Nanobody mutations against a Bacteroidota heavy-metal-associated domain-containing protein

Target, the heavy-metal-associated domain-containing protein from a Bacteroidota bacterium: MRAYIIAALFGGTGLWAQLDTIRVKSANIVCQTCRRTIIRGLSTQKGIRHVEVNVAQKTIQVVYRPDKTNPDRIRQAIARLGYDADEVPRDPAAFERLPACCKRPEAHEVGP

Starting nanobody (both chains numbered sequentially): QVQLQESGGGLVQAGGSLRLSCAASGQTSSIDDMGWFRQAPGKEREFVALIDLVDGITYYADSVQGRFTISRDNAETTVYLQMNSLKPEDTAVYYCAAADEDYGGNFRDADYWGQGTQVTVSS

In silico complex, binder last:
Amino acid sequence: MRAYIIAALFGGTGLWAQLDTIRVKSANIVCQTCRRTIIRGLSTQKGIRHVEVNVAQKTIQVVYRPDKTNPDRIRQAIARLGYDADEVPRDPAAFERLPACCKRPEAHEVGP
Amino acid sequence: QVQLQESGGGLVQAGGSLRLSCAASGQTSSIDDMGWFRQAPGKEREFVALIDLVDGITYYADSVQGRFTISRDNAETTVYLQMNSLKPEDTAVYYCAAADEDYGGNFRDADYWGQGTQVTVSS
């Protein structure tokens, strides 16, 4: 989804801001605490406007300003919080610092 | 309703320290998050630090990581921002923000905001 913020500046060139959306899969999202951690942690990133987390589908939807950030930075930010982000593996140290409910073994979908 | 009152701002030399306080009053039992934003002249308001009052986890902007510490006083619903190793680029109006569990998907949309306190760091 693309949305435009149009700033009309009197006497100068207008500055155009647009919003883009990325949807990230994260297999180790298992509880509402995971949702809270991801939403709060992404608040530290420039250009992020809105974050939704679907715990059942294990997805993170991020609305962002592409002039301030990009999908690769967003995935890295999620990984630094301790959550897998598409092909970017989570930071193990950050994962270990998560609350116990976020580290349960059933969070891993991969079997033999 | 929740009211937020910041204090502790002022003028300090580069390399110095300041401690900001934000006292919350009113119906504070529903507040799940408290934190700090800052805005320098001509710049967008930017996130500084957040403490999740439910689980105690803290979050920091990259620009302040390792220099600033957010903490809380459970007895009075007060949060603090200890600012060490201050730089001229830390000069801004610092705003306290608070949200209950119903806020949207970004803390910058917090329900309650203080009036701001000026921090000026001279070289």

All structures and binding changes described here were computer predictions, and none was measured in the lab.

1. Asp109 to Glu with Asp111 to Lys appeared to improve predicted binding. In the binder's CDR3, Asp109 had only grazed target Arg49, whereas Glu, one carbon longer, hydrogen bonded to target His50. Binder Arg108 also gained a hydrogen bond to the backbone of target Ile48. Position 111 had no steady contact either way, so the extra reach at 109 was the likelier cause, though it was not tested alone. This variant became the incumbent, the best design so far.

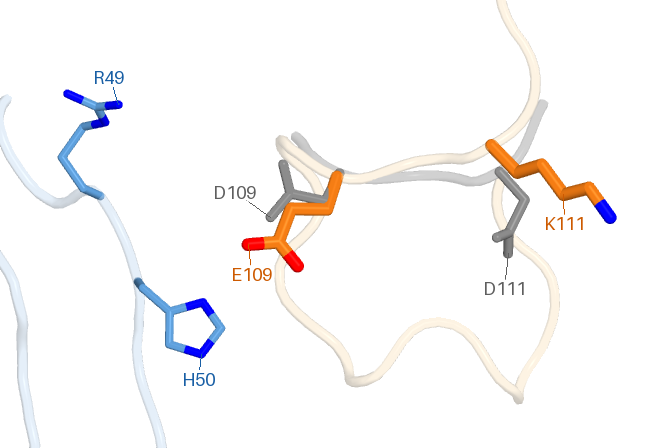
Asp109 to Glu and Asp111 to Lys with target Arg49 and His50, showing old side chains in gray, new ones in orange and target residues in blue. In every panel, a dashed line is a polar contact in that particular model; only those that persist from model to model count as bonds in the text.

2. When the binder carried Asp32 to Ser and Arg108 to Phe, its predicted affinity fell sharply. Asp32 in CDR1 had formed a salt bridge with target Arg36, while Arg108 in CDR3 had hydrogen bonded to the backbone of target Ser43 and Ile48. Ser lacks the charge and a Phe side chain cannot donate those bonds, so either loss could have mattered. No reliable complex emerged, and the incumbent stayed.

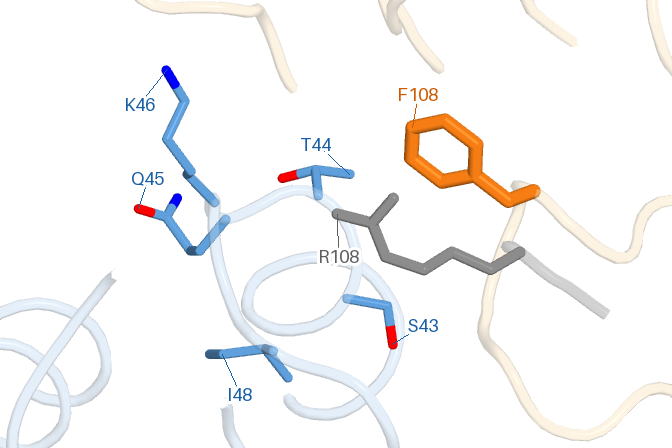
Arg108 to Phe, with target Ser43, Thr44, Gln45, Lys46 and Ile48.

3. Once Gly104 to Pro and Glu109 to Asp were made in CDR3, the modelled interaction was undermined. Gly104 had brushed target Arg35 and Ile39, and Pro brushed only Arg35. Returning to Asp109 removed the hydrogen bond to target His50, which fitted the idea that this position needed Glu's length. Proline may also have restricted the loop's shape. Neither mutation was kept.

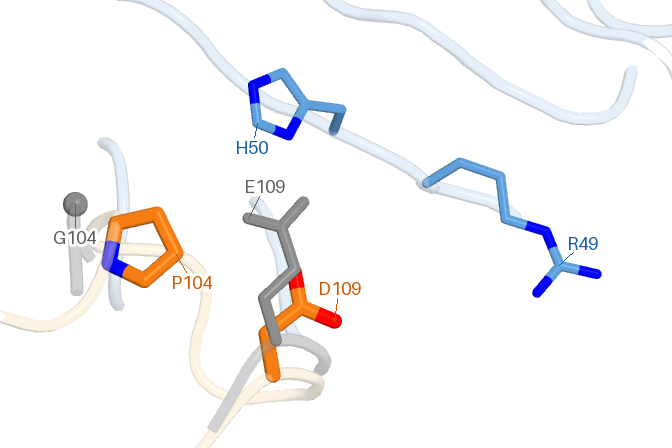
Gly104 to Pro and Glu109 to Asp, with target Arg49 and His50.

4. For the Tyr59 to Phe, Glu109 to Arg variant, the computed strength of binding shrank greatly. Tyr59 in CDR2 had rested against target Arg40 and Gly41, and Phe kept the ring without its hydroxyl. Arg109 replaced the acid that bonded to target His50 with a positive charge near target Arg49, plausibly the more disruptive change. The complex was too uncertain to confirm that, and the variant was dropped.

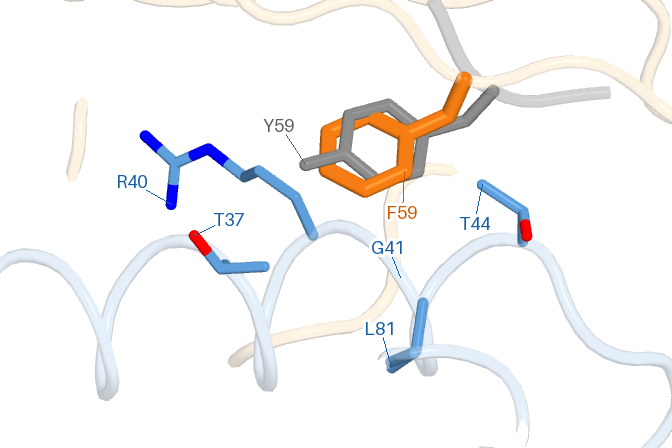
Tyr59 to Phe, with target Thr37, Arg40, Gly41, Thr44 and Leu81.

5. Under Leu50 to Lys and Arg108 to Asn, predicted binding was far worse. Leu50 in CDR2 had only skimmed target Thr44, but Lys brought a positive charge toward an arginine-rich surface. Asn was probably too short to replace Arg108's hydrogen bonds to the backbone of target Ser43 and Ile48. The binder had no dependable placement, and the incumbent stood.

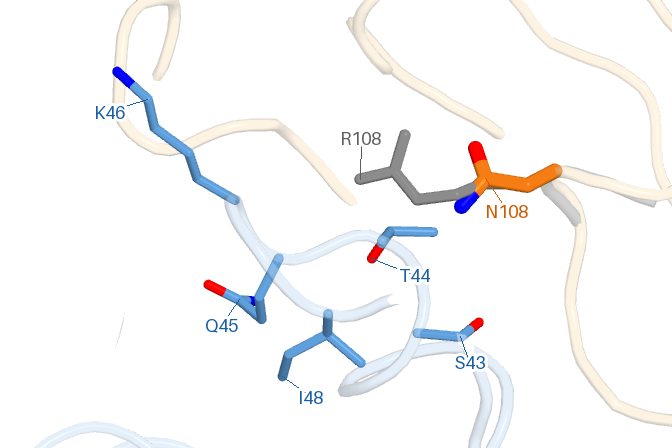
Arg108 to Asn, overlaid on the incumbent's pose, with target Ser43, Thr44, Gln45, Lys46 and Ile48.

6. Ser29 to Phe with Gly104 to Ser appeared to improve modelled binding. Position 29 in CDR1 made no steady contact before or after. Ser104 kept glycine's glancing contacts with target Arg35 and Ile39 and added one with His50, while binder Asp52 stopped packing against target Arg40. These small shifts did not explain the gain, though an effect on loop shape was possible. Both mutations passed into the new incumbent.

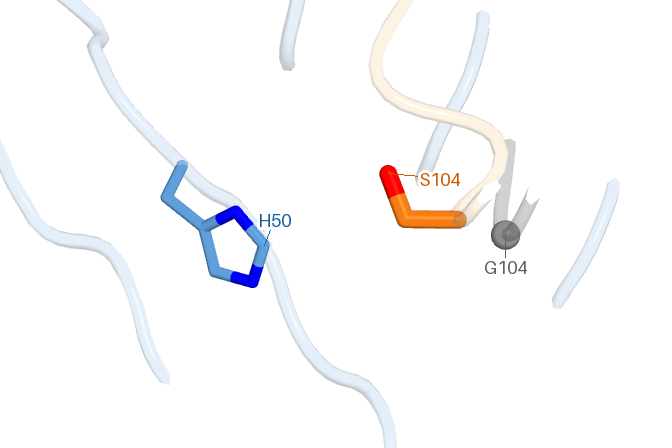
Gly104 to Ser, with target His50.

7. When the binder carried Asp52 to Glu and Glu109 to Ser, its expected affinity fell steeply. Asp52 in CDR2 had formed salt bridges with both Arg36 and Arg40 on a target helix. Glu preserved the charge, but its extra length may have spoiled that geometry, and Ser109 was probably too short to reach target His50. No credible binding mode was found, and both were discarded.

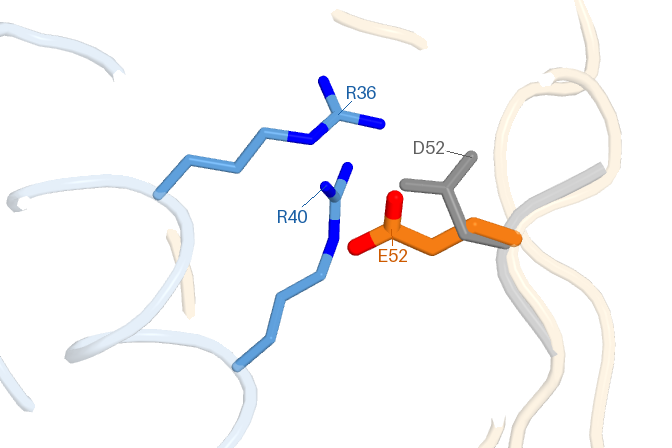
Asp52 to Glu, overlaid on the incumbent's pose, with target Arg36 and Arg40.

8. Once Asp32 to Gln and Asp55 to Leu were made, the predicted interaction was greatly strengthened. Neither aspartate had a steady contact in the incumbent, where Asp32's earlier salt bridge was no longer present. Gln32 in CDR1 now hydrogen bonded to target Arg36, and Leu55 in CDR2 packed against the same residue. An arginine offers a hydrocarbon stem as well as a charged tip, which may be why two neutral side chains suited it. Binder Ile57 also gained packing on target Pro99, and binder Arg108 a hydrogen bond to the backbone of target Thr44. This variant took over as incumbent.

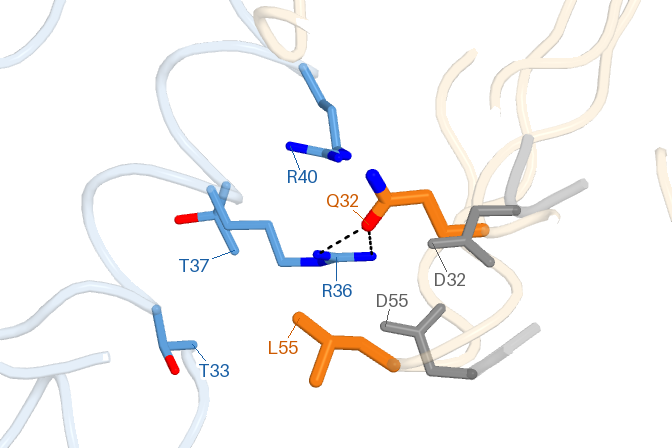
Asp32 to Gln and Asp55 to Leu, with target Thr33, Arg36, Thr37 and Arg40.

9. For the Val54 to Glu, Asn106 to Phe variant, the modelled strength of binding shrank markedly. Glu54 in CDR2 kept valine's packing on target Arg36 and added a salt bridge. Phe106 in CDR3 spread across a patch including target Ile39, Ser43 and His50, but gave up Asn106's hydrogen bond to the backbone of target Val51. Binder Leu55 also left Arg36, and binder Arg108 lost its bonds to the backbone of target Thr44 and Gln45. The new contacts apparently came at the expense of better ones, and the incumbent remained.

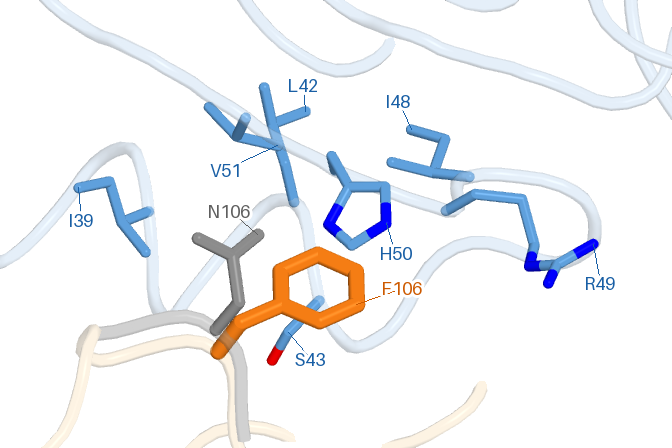
Asn106 to Phe, with target Ile39, Leu42, Ser43, Ile48, Arg49, His50 and Val51.

10. Under Asp33 to Leu and Arg108 to Leu, computed binding was much worse. Asp33 in CDR1 had packed against target Arg40 and formed a salt bridge with it. Arg108 had hydrogen bonded to the backbone of target Ser43, Thr44, Gln45 and Ile48, where a helix runs into a loop. Such sites often expose carbonyl oxygens that suit arginine. Leucine could supply neither polar interaction, no convincing complex formed, and the pair was rejected.

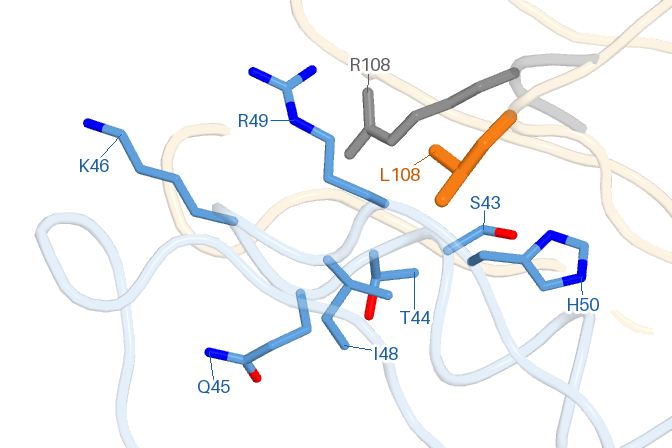
Arg108 to Leu, with target Ser43, Thr44, Gln45, Lys46, Ile48, Arg49 and His50.

11. Leu50 to Ile with Tyr59 to Arg appeared to impair predicted binding severely. In the incumbent, both of these CDR2 residues had packed on target Arg40. Ile50 made no steady contact, and Arg59 held only target Gly41, perhaps repelled by Arg40. Binder Asp33 also lost its packing on Arg40, and binder Val54 and Leu55 theirs on target Arg36. A new backbone hydrogen bond from binder Gly105 to target Ser43 evidently did not compensate, and the incumbent stayed.

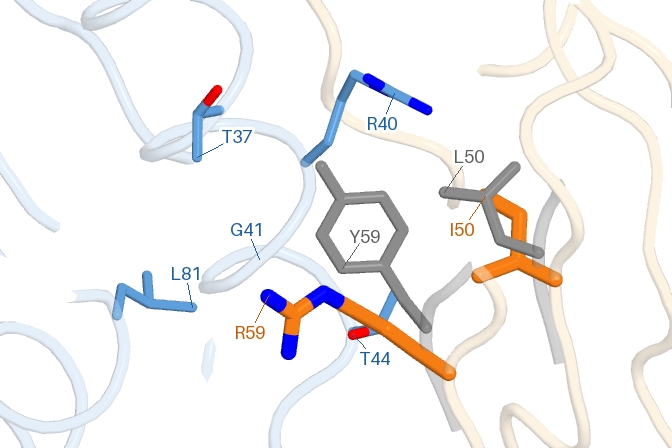
Tyr59 to Arg and Leu50 to Ile, with target Thr37, Arg40, Gly41, Thr44 and Leu81.

12. When the binder carried Leu55 to Gln and Asn106 to Ser, its modelled affinity fell a long way. Gln55 left target Arg36 and merely grazed Thr33, while the shorter Ser106 lost the packing on target Ser43 and His50 and the bond to Val51. Binder Tyr103 and Phe107 picked up contacts with target Arg40 and Ser43 respectively, but the bonds from binder Arg108 to target Ile48 and from binder Glu109 to target His50 disappeared. CDR3 seemed to have shifted, and neither mutation was kept.

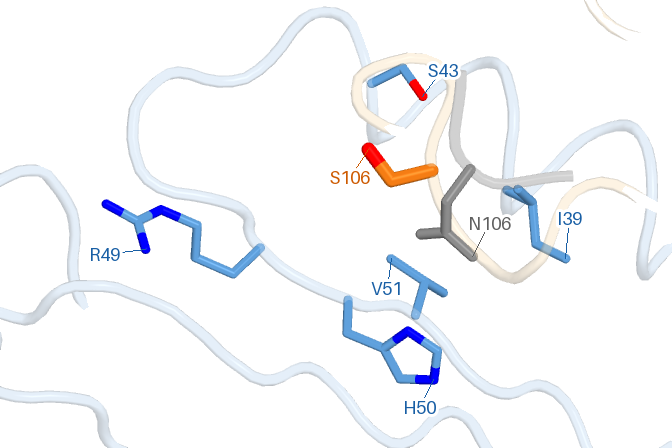
Asn106 to Ser, with target Ile39, Ser43, Arg49, His50 and Val51.

13. Once Tyr59 to Phe and Arg108 to Pro were made, the computed interaction was badly undermined. Phe could in principle still have covered target Arg40 and Gly41, but Pro could make none of Arg108's hydrogen bonds to the target backbone and would also constrain CDR3. That made position 108 the stronger suspect, although no trustworthy structure emerged to check. The incumbent was retained.

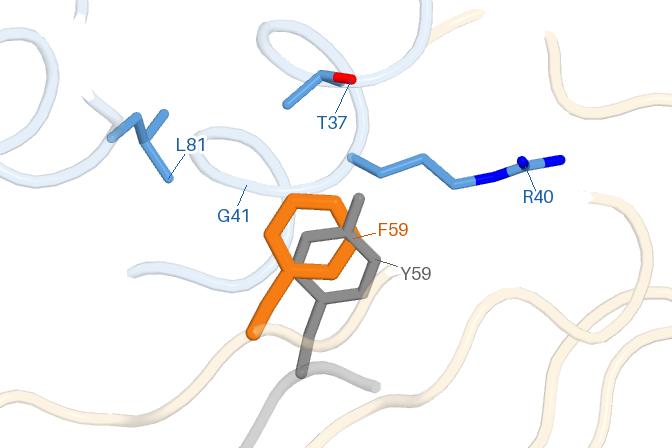
Tyr59 to Phe, with target Thr37, Arg40, Gly41 and Leu81.

14. For the Phe107 to Trp, Arg108 to Asn variant, the predicted strength of binding shrank substantially. Where Phe107 in CDR3 had only brushed target Ser43 and Thr44, Trp made a backbone hydrogen bond to the first and packed on the second. Asn108, however, had no steady contact. Binder Leu55, Tyr59 and Gly105 gained contacts, but binder Glu44 and Asp52 lost salt bridges to target Arg65 and Arg36 respectively, and binder Val54 left Arg36. Extra packing apparently could not replace the polar anchors, and the variant was set aside.

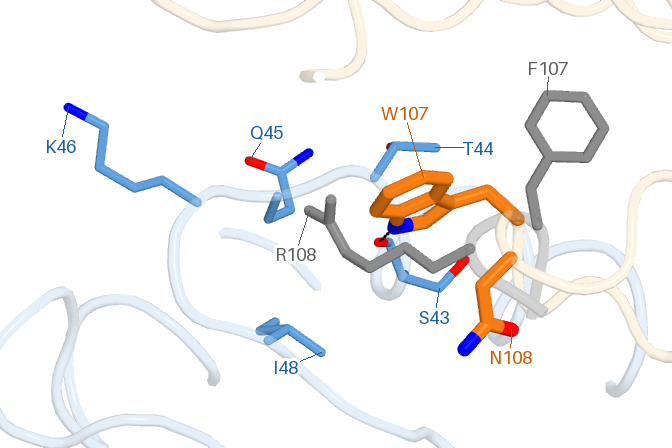
Arg108 to Asn and Phe107 to Trp, with target Ser43, Thr44, Gln45, Lys46 and Ile48.

15. Under Tyr59 to Gly and Arg108 to Lys, expected binding was far worse. Gly removed the ring that had covered target Arg40 and Gly41. Lys kept the charge at 108, but its single amine is less suited than arginine's broad guanidinium group to bridging several backbone oxygens. The binder's position was unresolved and the two effects could not be separated. The incumbent stood.

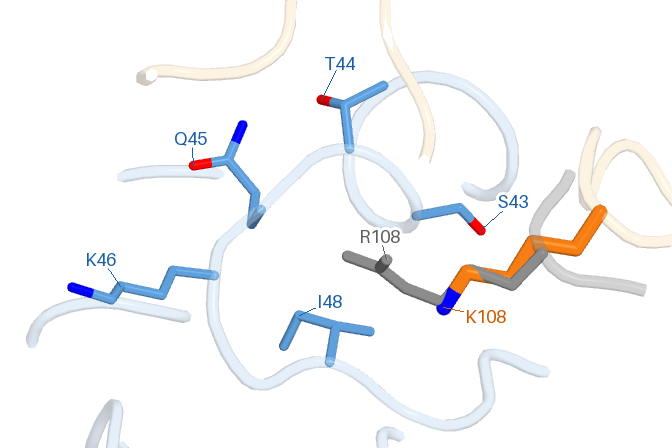
Arg108 to Lys, with target Ser43, Thr44, Gln45, Lys46 and Ile48.

16. Asp33 to Thr with Asp52 to Arg appeared to impair modelled binding heavily. Both aspartates had paired with target Arg40, and Asp52 with target Arg36 too. Thr removed one negative charge and Arg reversed the other, probably turning attraction into repulsion. No reliable complex was obtained, and neither mutation went forward.

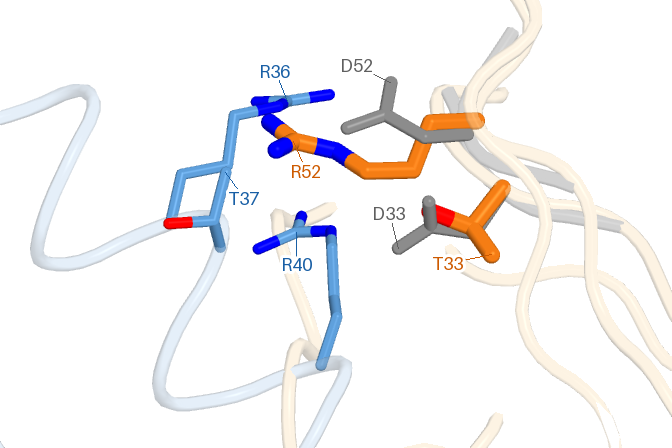
Asp52 to Arg and Asp33 to Thr, overlaid on the incumbent's pose, with target Arg36, Thr37 and Arg40.

17. When the binder carried Tyr59 to Phe and Gly105 to Asp, its predicted affinity fell sharply. Phe59 kept target Arg40 and Gly41 and added Thr37 and Leu81. In CDR3, where Gly105 had made only glancing contacts, Asp formed a salt bridge with target Arg35 and packed on Ile39. Yet binder Glu44 and Asp52 lost salt bridges to target Arg65 and Arg40 respectively, and binder Asn106 stopped packing on target Ser43. The local gains may have pulled the binder out of register, and the incumbent stayed.

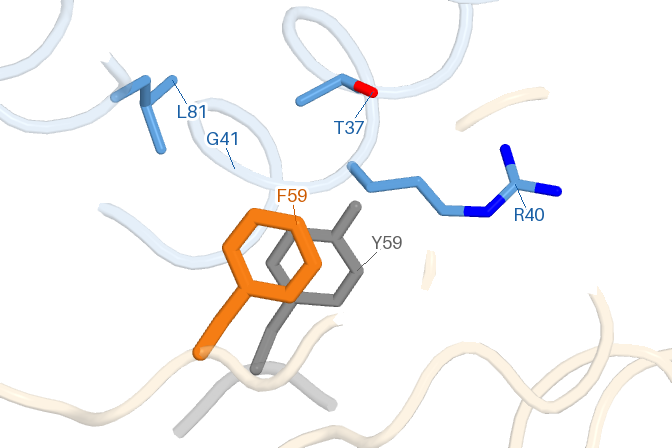
Tyr59 to Phe, with target Thr37, Arg40, Gly41 and Leu81.

The best design overall was variant 8, with a confidently modelled interface and far better predicted binding than the start. It carried Ser29 to Phe, Asp32 to Gln, Asp55 to Leu, Gly104 to Ser, Asp109 to Glu and Asp111 to Lys.

Final sequence: QVQLQESGGGLVQAGGSLRLSCAASGQTFSIQDMGWFRQAPGKEREFVALIDLVLGITYYADSVQGRFTISRDNAETTVYLQMNSLKPEDTAVYYCAAADEDYSGNFREAKYWGQGTQVTVSS

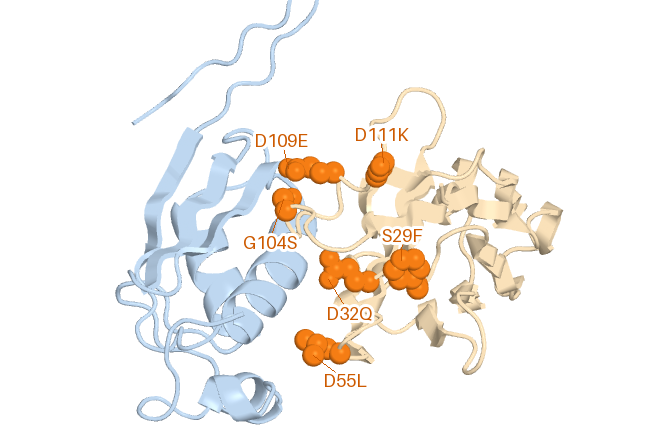
The whole final complex, with the target in pale blue, the binder in pale orange and side chains that differ from the start as orange spheres.

Because mutations came in pairs, preferences at single positions remained inferences. At target Arg36 and Arg40, the predictions favored short acids at binder positions 33 and 52, surrounded by packing from Leu50, Val54, Leu55 and Tyr59 and a hydrogen bond from Gln32. Along the target's Ser43 to Val51 stretch, they favored polar CDR3 side chains with the reach to hydrogen bond: Arg108 and Asn106 to the backbone, and Glu109 to His50. Binder Glu44, Phe47 and Ile57 completed the interface against target Arg65, Thr44 and Pro99 respectively.

The predictions argued against replacing binder Arg108, Asn106, Tyr59 or the acids at 33 and 52, even conservatively, and against shortening Glu109 or adding positive charge near the target's arginines. They also disfavored extra bulk or new salt bridges that came at the cost of existing contacts.